Designing a nanobody against a PhoU domain protein

The target, a bacterial PhoU domain-containing protein, has this sequence: MYHLLNELFEGVYQGLEMAVCAVRENNQTVAQEVVAMKEEVNRRTQAELERQSHSLAQGDGARLDVLNAEFELTDKLKRIYSLSKRIAKYWL

The starting nanobody has this one: QVQLAESGGGLVQPGGSLRLSCSASGGTDSITVMGWYRQAPGKQRELVASIGLRSSGFTNYADSVKGRFTISRDNVEKRVYLEMNNLKPEDTAVYYCNAIQDGKQYWGQGTQVTVSS

The site is mostly helical, mixing the target's acidic E10, E17, E25 and E33 with nonpolar M18, C21 and M37 and basic R24 and R44. All three binder CDR loops and some framework residues meet it. Numbering runs sequentially along each chain. Every structure and outcome here is computed, and none has been confirmed by experiment. Each step mutates the best design so far and is compared with it.

What happens with R to K at position 54 and Q to N at position 105? Predicted binding is far weaker. Binder R54 forms a salt bridge with target E10, and Q105 hydrogen-bonds to target E25 and N27. Shorter side chains may reach less well, but no reliable pose emerges to show it.

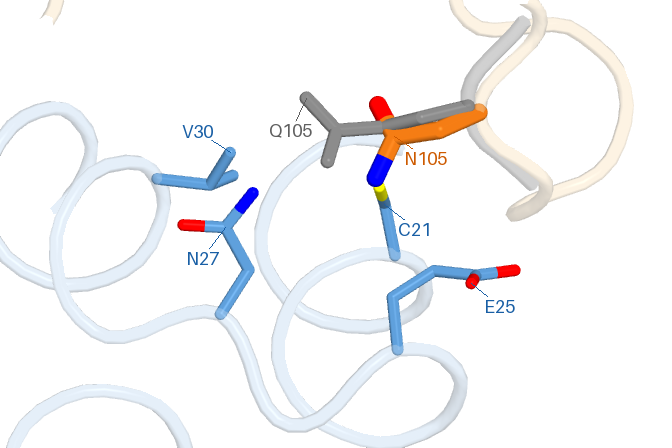
Q to N at position 105 near target C21, E25 and N27, with the old side chain gray, the new one orange and target residues blue. In every panel, a dashed line is a polar contact in that particular model; the text counts only contacts that most of the models share.

How about G to N at position 52 with F to Y at position 58? The pair is predicted to bind more weakly, and its placement is uncertain. G52 grazes target Q14 and F58 rests on target M37 and E40, so added polar bulk may fit poorly at either.

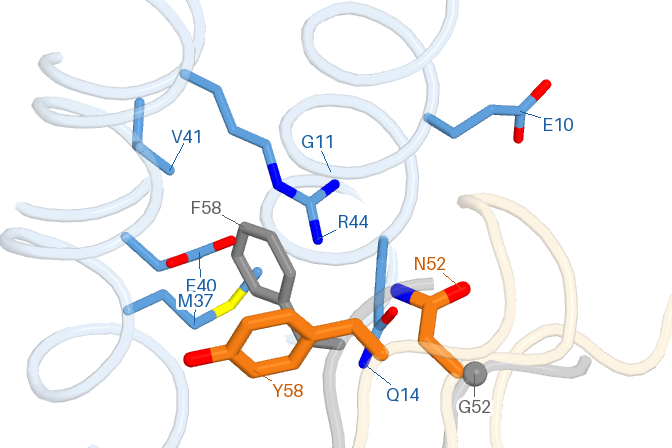
F to Y at position 58 and G to N at position 52, overlaid on the earlier pose near target Q14, M37 and E40.

And G to R at position 52 with D to T at position 102? This is predicted to bind far more weakly. Threonine removes a negative charge near target E17, but arginine may crowd target Q14. Without a dependable pose, that remains a guess.

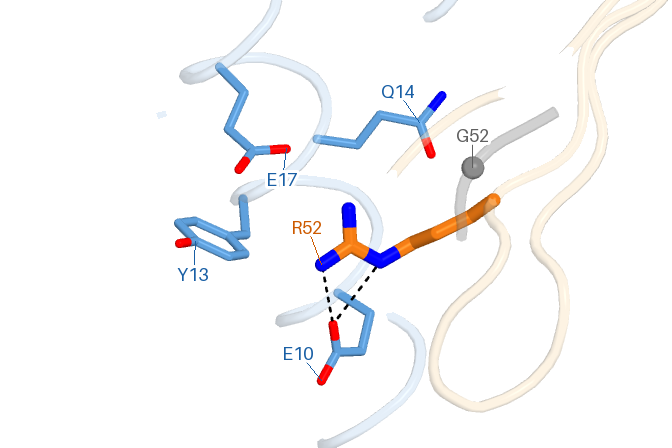
G to R at position 52 near target E10, Y13 and Q14.

What follows from S to G at position 56 and K to R at position 104? The design is predicted to bind more tightly, and both mutations carry forward. Glycine gives up contact with target E7 and E10 but keeps the backbone hydrogen bond to target R44. Arginine, like lysine, lies against target R24 despite their like charges. Neighboring binder F58 now also reaches target G11, V41 and R44, perhaps because glycine lets the loop settle.

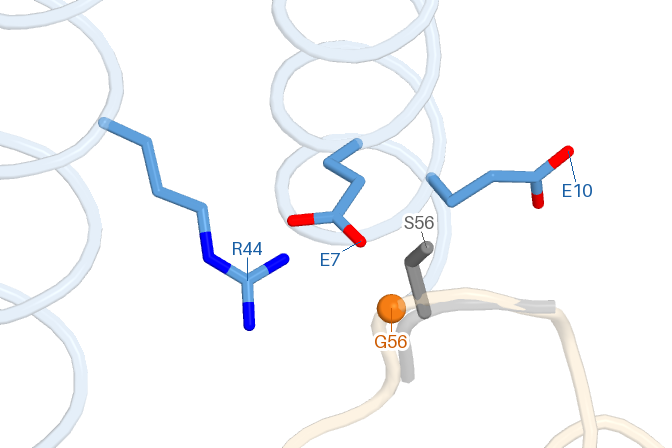
S to G at position 56 beside target E7, E10 and R44.

What do F to Q at position 58 and Q to F at position 105 do? They weaken predicted binding. Q58 loses target G11, V41 and R44, while F105 gains target V30 but forfeits the hydrogen bonds to E25 and N27. Each position may have received the chemistry the other needs.

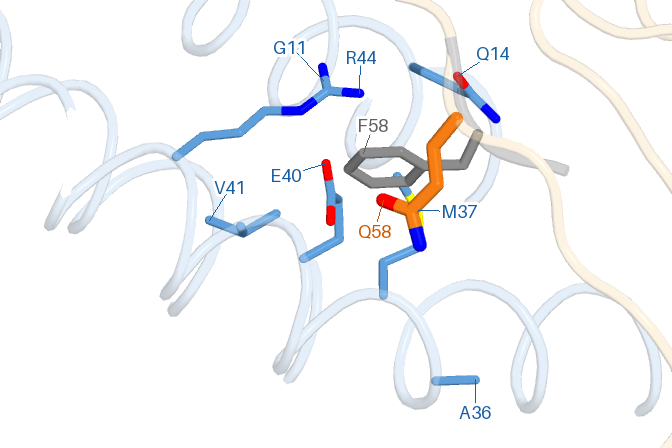
F to Q at position 58 among target G11, M37, V41 and R44.

Suppose we make G to A at position 57 and Q to R at position 105? The result is predicted to bind more weakly. Alanine, like glycine, only brushes the target. Arginine keeps both hydrogen bonds but trades packing on target C21 and E25 for V30, possibly a poor exchange.

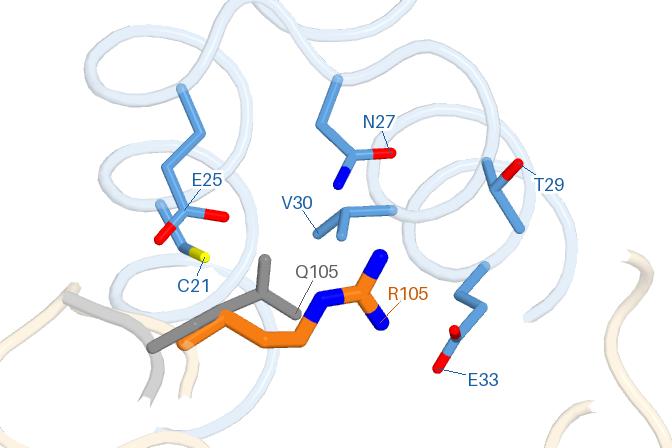
Q to R at position 105 near target C21, E25, N27 and V30.

What if Q to R at position 105 comes with G to Y at position 56? Predicted binding is weaker again. Y56 adds contacts with target N6, E7 and E10, and R105 forms a salt bridge with target E25 but loses C21 and N27. Extra contacts need not compensate for those given up.

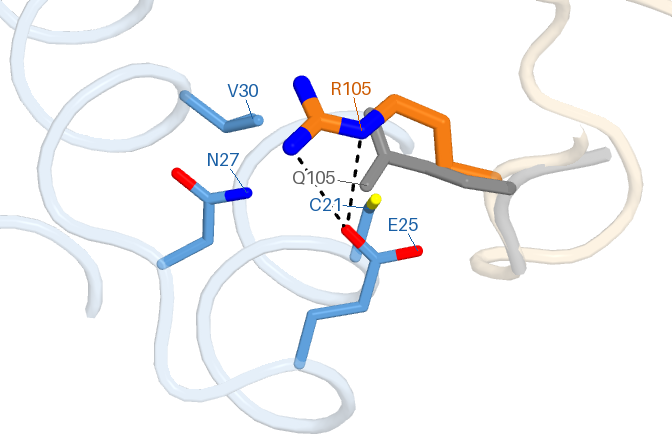
Q to R at position 105 beside target C21, E25 and N27.

How do S to T at position 50 and I to L at position 100 fare? They are predicted to bind far more weakly, with no trustworthy pose. Framework-adjacent S50 hydrogen-bonds to target E33, and I100 sits against target E17 and C21. Both replacements preserve the chemistry, so shape may matter here.

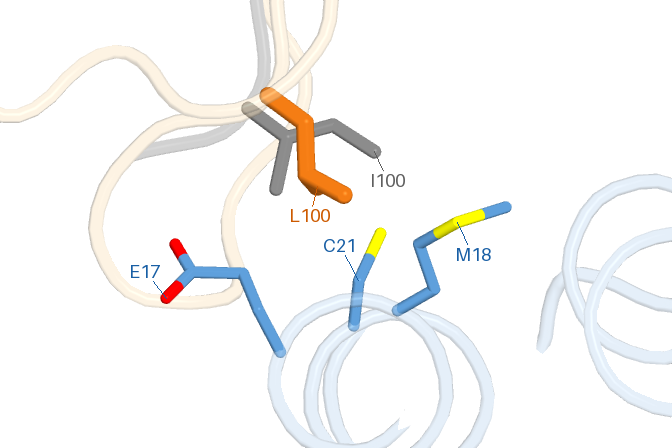
I to L at position 100 near target E17, M18 and C21.

What about V to G at position 33 with S to V at position 55? Predicted binding falls steeply, and the complex cannot be modelled with confidence. Glycine removes the CDR1 side chain covering target Q14 and M18, a plausible cost, while S55 has little contact to lose.

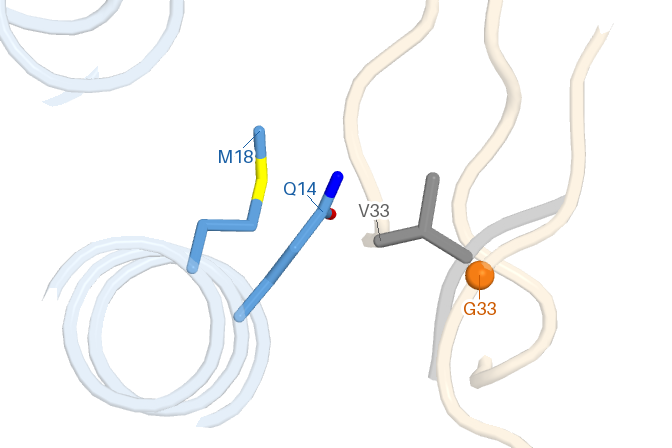
V to G at position 33 beside target Q14 and M18.

Now take G to F at position 52 and G to R at position 56: what changes? This variant is predicted to bind far more weakly and has no clear placement. Phenylalanine may crowd target Q14, and arginine puts positive charge where the binder's backbone meets target R44.

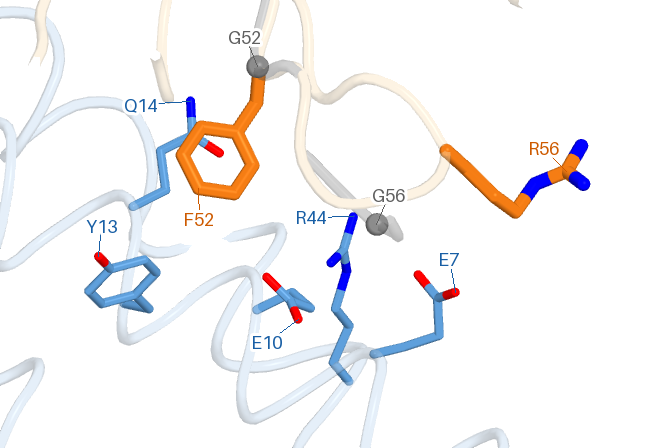
G to R at position 56 and G to F at position 52 near target E10, Q14 and R44.

Where do F to L at position 58 and G to E at position 103 leave us? Predicted binding is about the same, so neither is kept. Leucine retains phenylalanine's contacts except target V41. Glutamate adds packing on target E17, V20, C21 and R24, but its charge close to E17 may offset that.

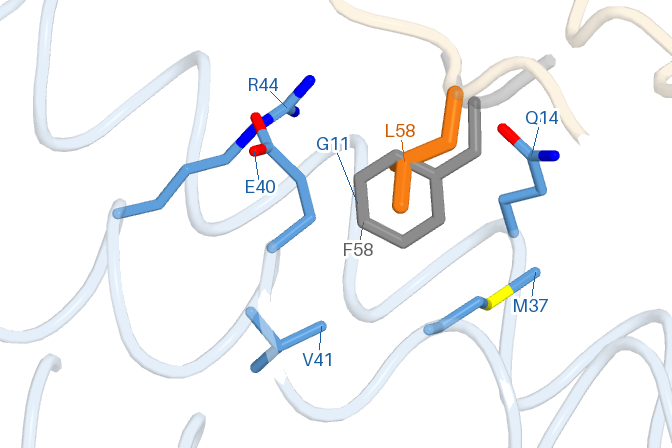
F to L at position 58 among target G11, M37, E40 and V41.

What comes of V to P at position 33 and G to K at position 57? The design is predicted to bind more weakly. Proline exchanges target M18 for E17, and lysine reaches target E7 and R44. Binder S55 gains hydrogen bonds to target E10, but R54 loses its salt bridge there, which may matter more.

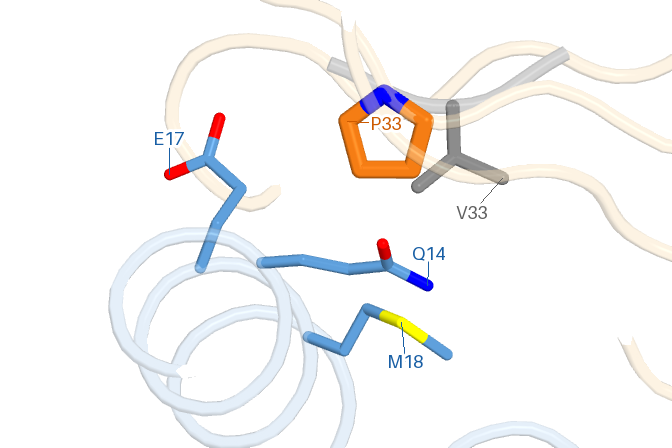
V to P at position 33 near target Q14, E17 and M18.

How does the interface take G to W at position 56 and F to Y at position 58? Weaker binding is predicted. Tryptophan occupies the target patch that F58 covered. Tyrosine keeps M37 and hydrogen-bonds to the backbone of target A36, but loses the bond to Q14. The two rings seem to compete for one spot.

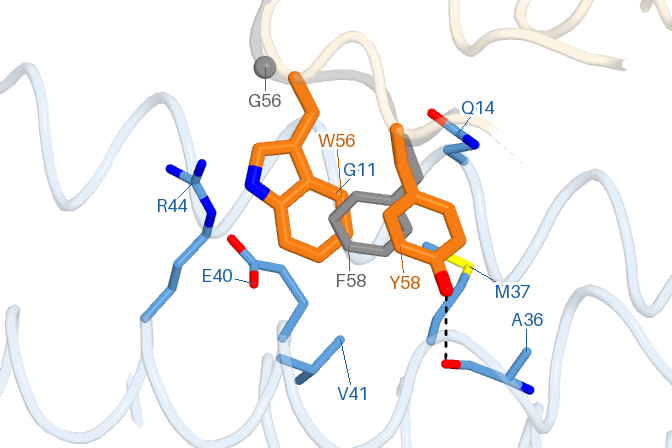
F to Y at position 58 and G to W at position 56 near target A36, M37 and R44.

And R to H at position 54 with G to P at position 57? These lower the predicted affinity. Histidine still touches target E10 and Y13, but a hydrogen bond replaces the salt bridge. Proline loses a slight contact with target Q14 and may stiffen CDR2.

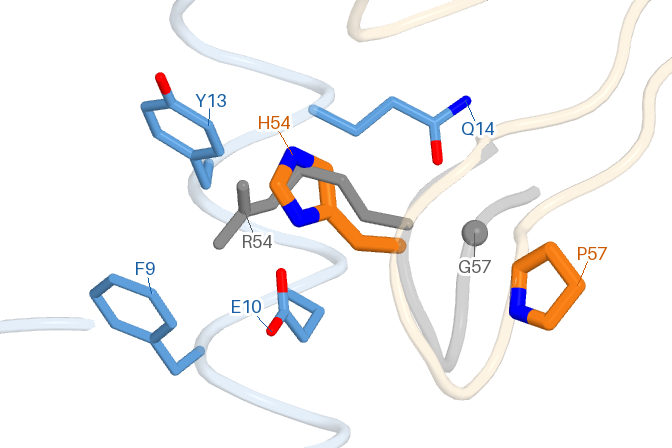
R to H at position 54 and G to P at position 57 near target E10, Y13 and Q14.

What is the effect of T to Y at position 32 and Q to K at position 101? The pair is predicted to bind more weakly. Tyrosine loses threonine's packing and hydrogen bond with target E17, and binder R54 leaves target Y13. Lysine only skims E17, so its charge seems to buy little.

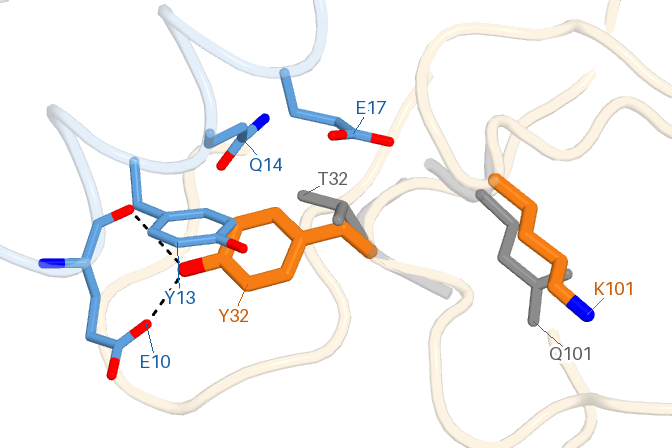
T to Y at position 32 and Q to K at position 101 near target Y13 and E17.

What if we make F to W at position 58 and G to P at position 103? Predicted binding is far weaker, and the pose is unresolved. Tryptophan may overfill the patch by target M37. Proline lacks a backbone NH, which could cost G103's hydrogen bond to target E17.

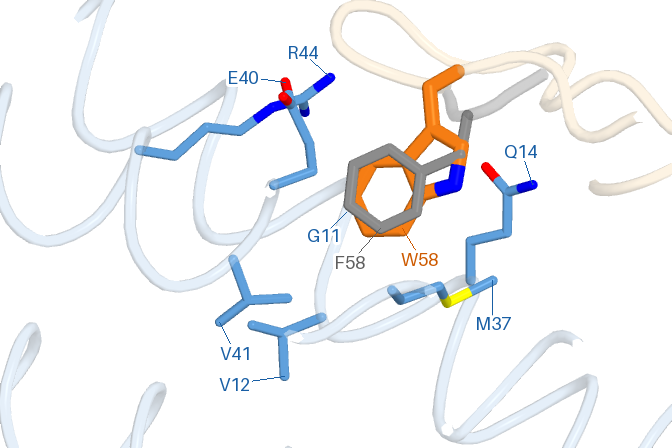
F to W at position 58 among target G11, M37 and V41.

What do G to I at position 52 and I to L at position 100 bring? The nanobody is predicted to bind more weakly, and in a different pose. I52 meets target L49 and F71, and L100 meets target L64, N68 and F71. Every replacement of G52 has unsettled the pose, suggesting little room there, though each came with another mutation.

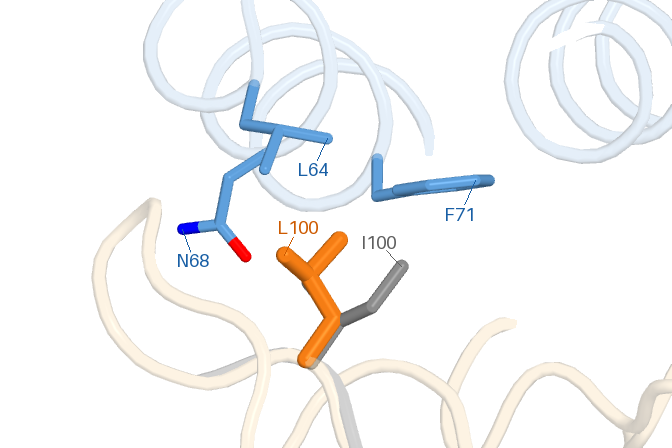
I to L at position 100, with the two designs superimposed, near target L64, N68 and F71.

How about F to I at position 58 with D to N at position 102? This design is predicted to bind far more tightly, and both mutations are kept. Isoleucine holds target G11, M37, E40 and R44, plus the backbone bond to Q14. Asparagine keeps the backbone bonds to target E17 and R24 while removing a negative charge beside E17. Relieved repulsion is a plausible explanation, but neither mutation is tested alone.

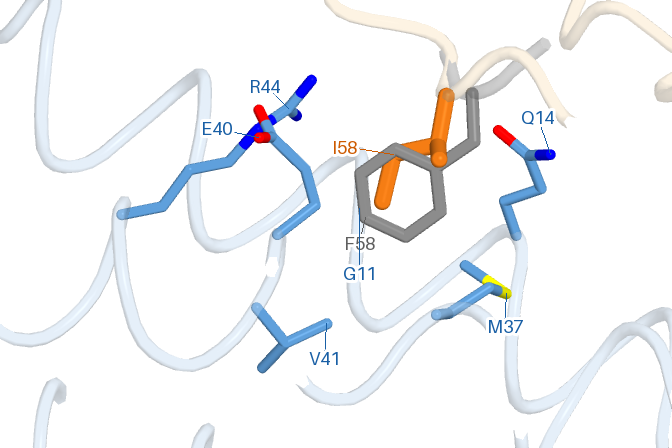
F to I at position 58 among target G11, Q14, M37, E40 and R44.

That design, with G56, I58, N102 and R104, is the best overall. It is predicted to bind far more tightly than the start, with a moderately confident interface. Its sequence is: QVQLAESGGGLVQPGGSLRLSCSASGGTDSITVMGWYRQAPGKQRELVASIGLRSGGITNYADSVKGRFTISRDNVEKRVYLEMNNLKPEDTAVYYCNAIQNGRQYWGQGTQVTVSS

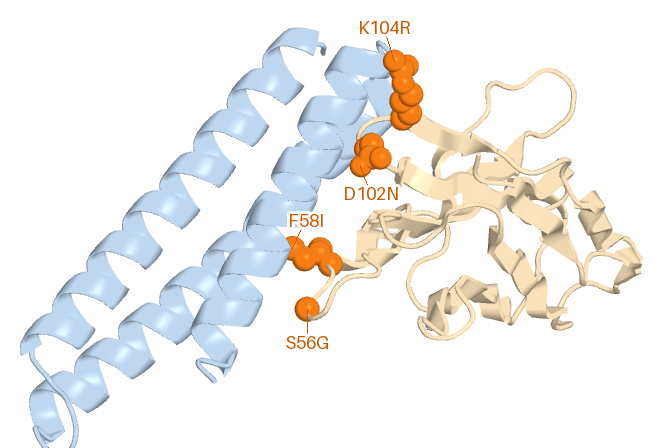
The final complex, with the target pale blue, the binder pale orange and side chains that differ from the start as orange spheres.

So what does this target want? Since mutations come in pairs, each preference is an inference. The predictions favor a medium-sized nonpolar side chain at binder position 58 against target M37, a neutral amide at 102 near E17, arginine at 54 to pair with E10, and glutamine at 105 to reach C21, E25 and N27. They favor keeping T32, V33 and I100 against the helix running from target Q14 to C21, and S50 with the unmutated Y37 bonded to E33. Glycine suits 52, 56, 57 and 103, and arginine is accepted at 104. They disfavor bulk at the CDR2 glycines, proline in the contact loops, polar or oversized residues at 58, and new contacts gained at the expense of existing hydrogen bonds.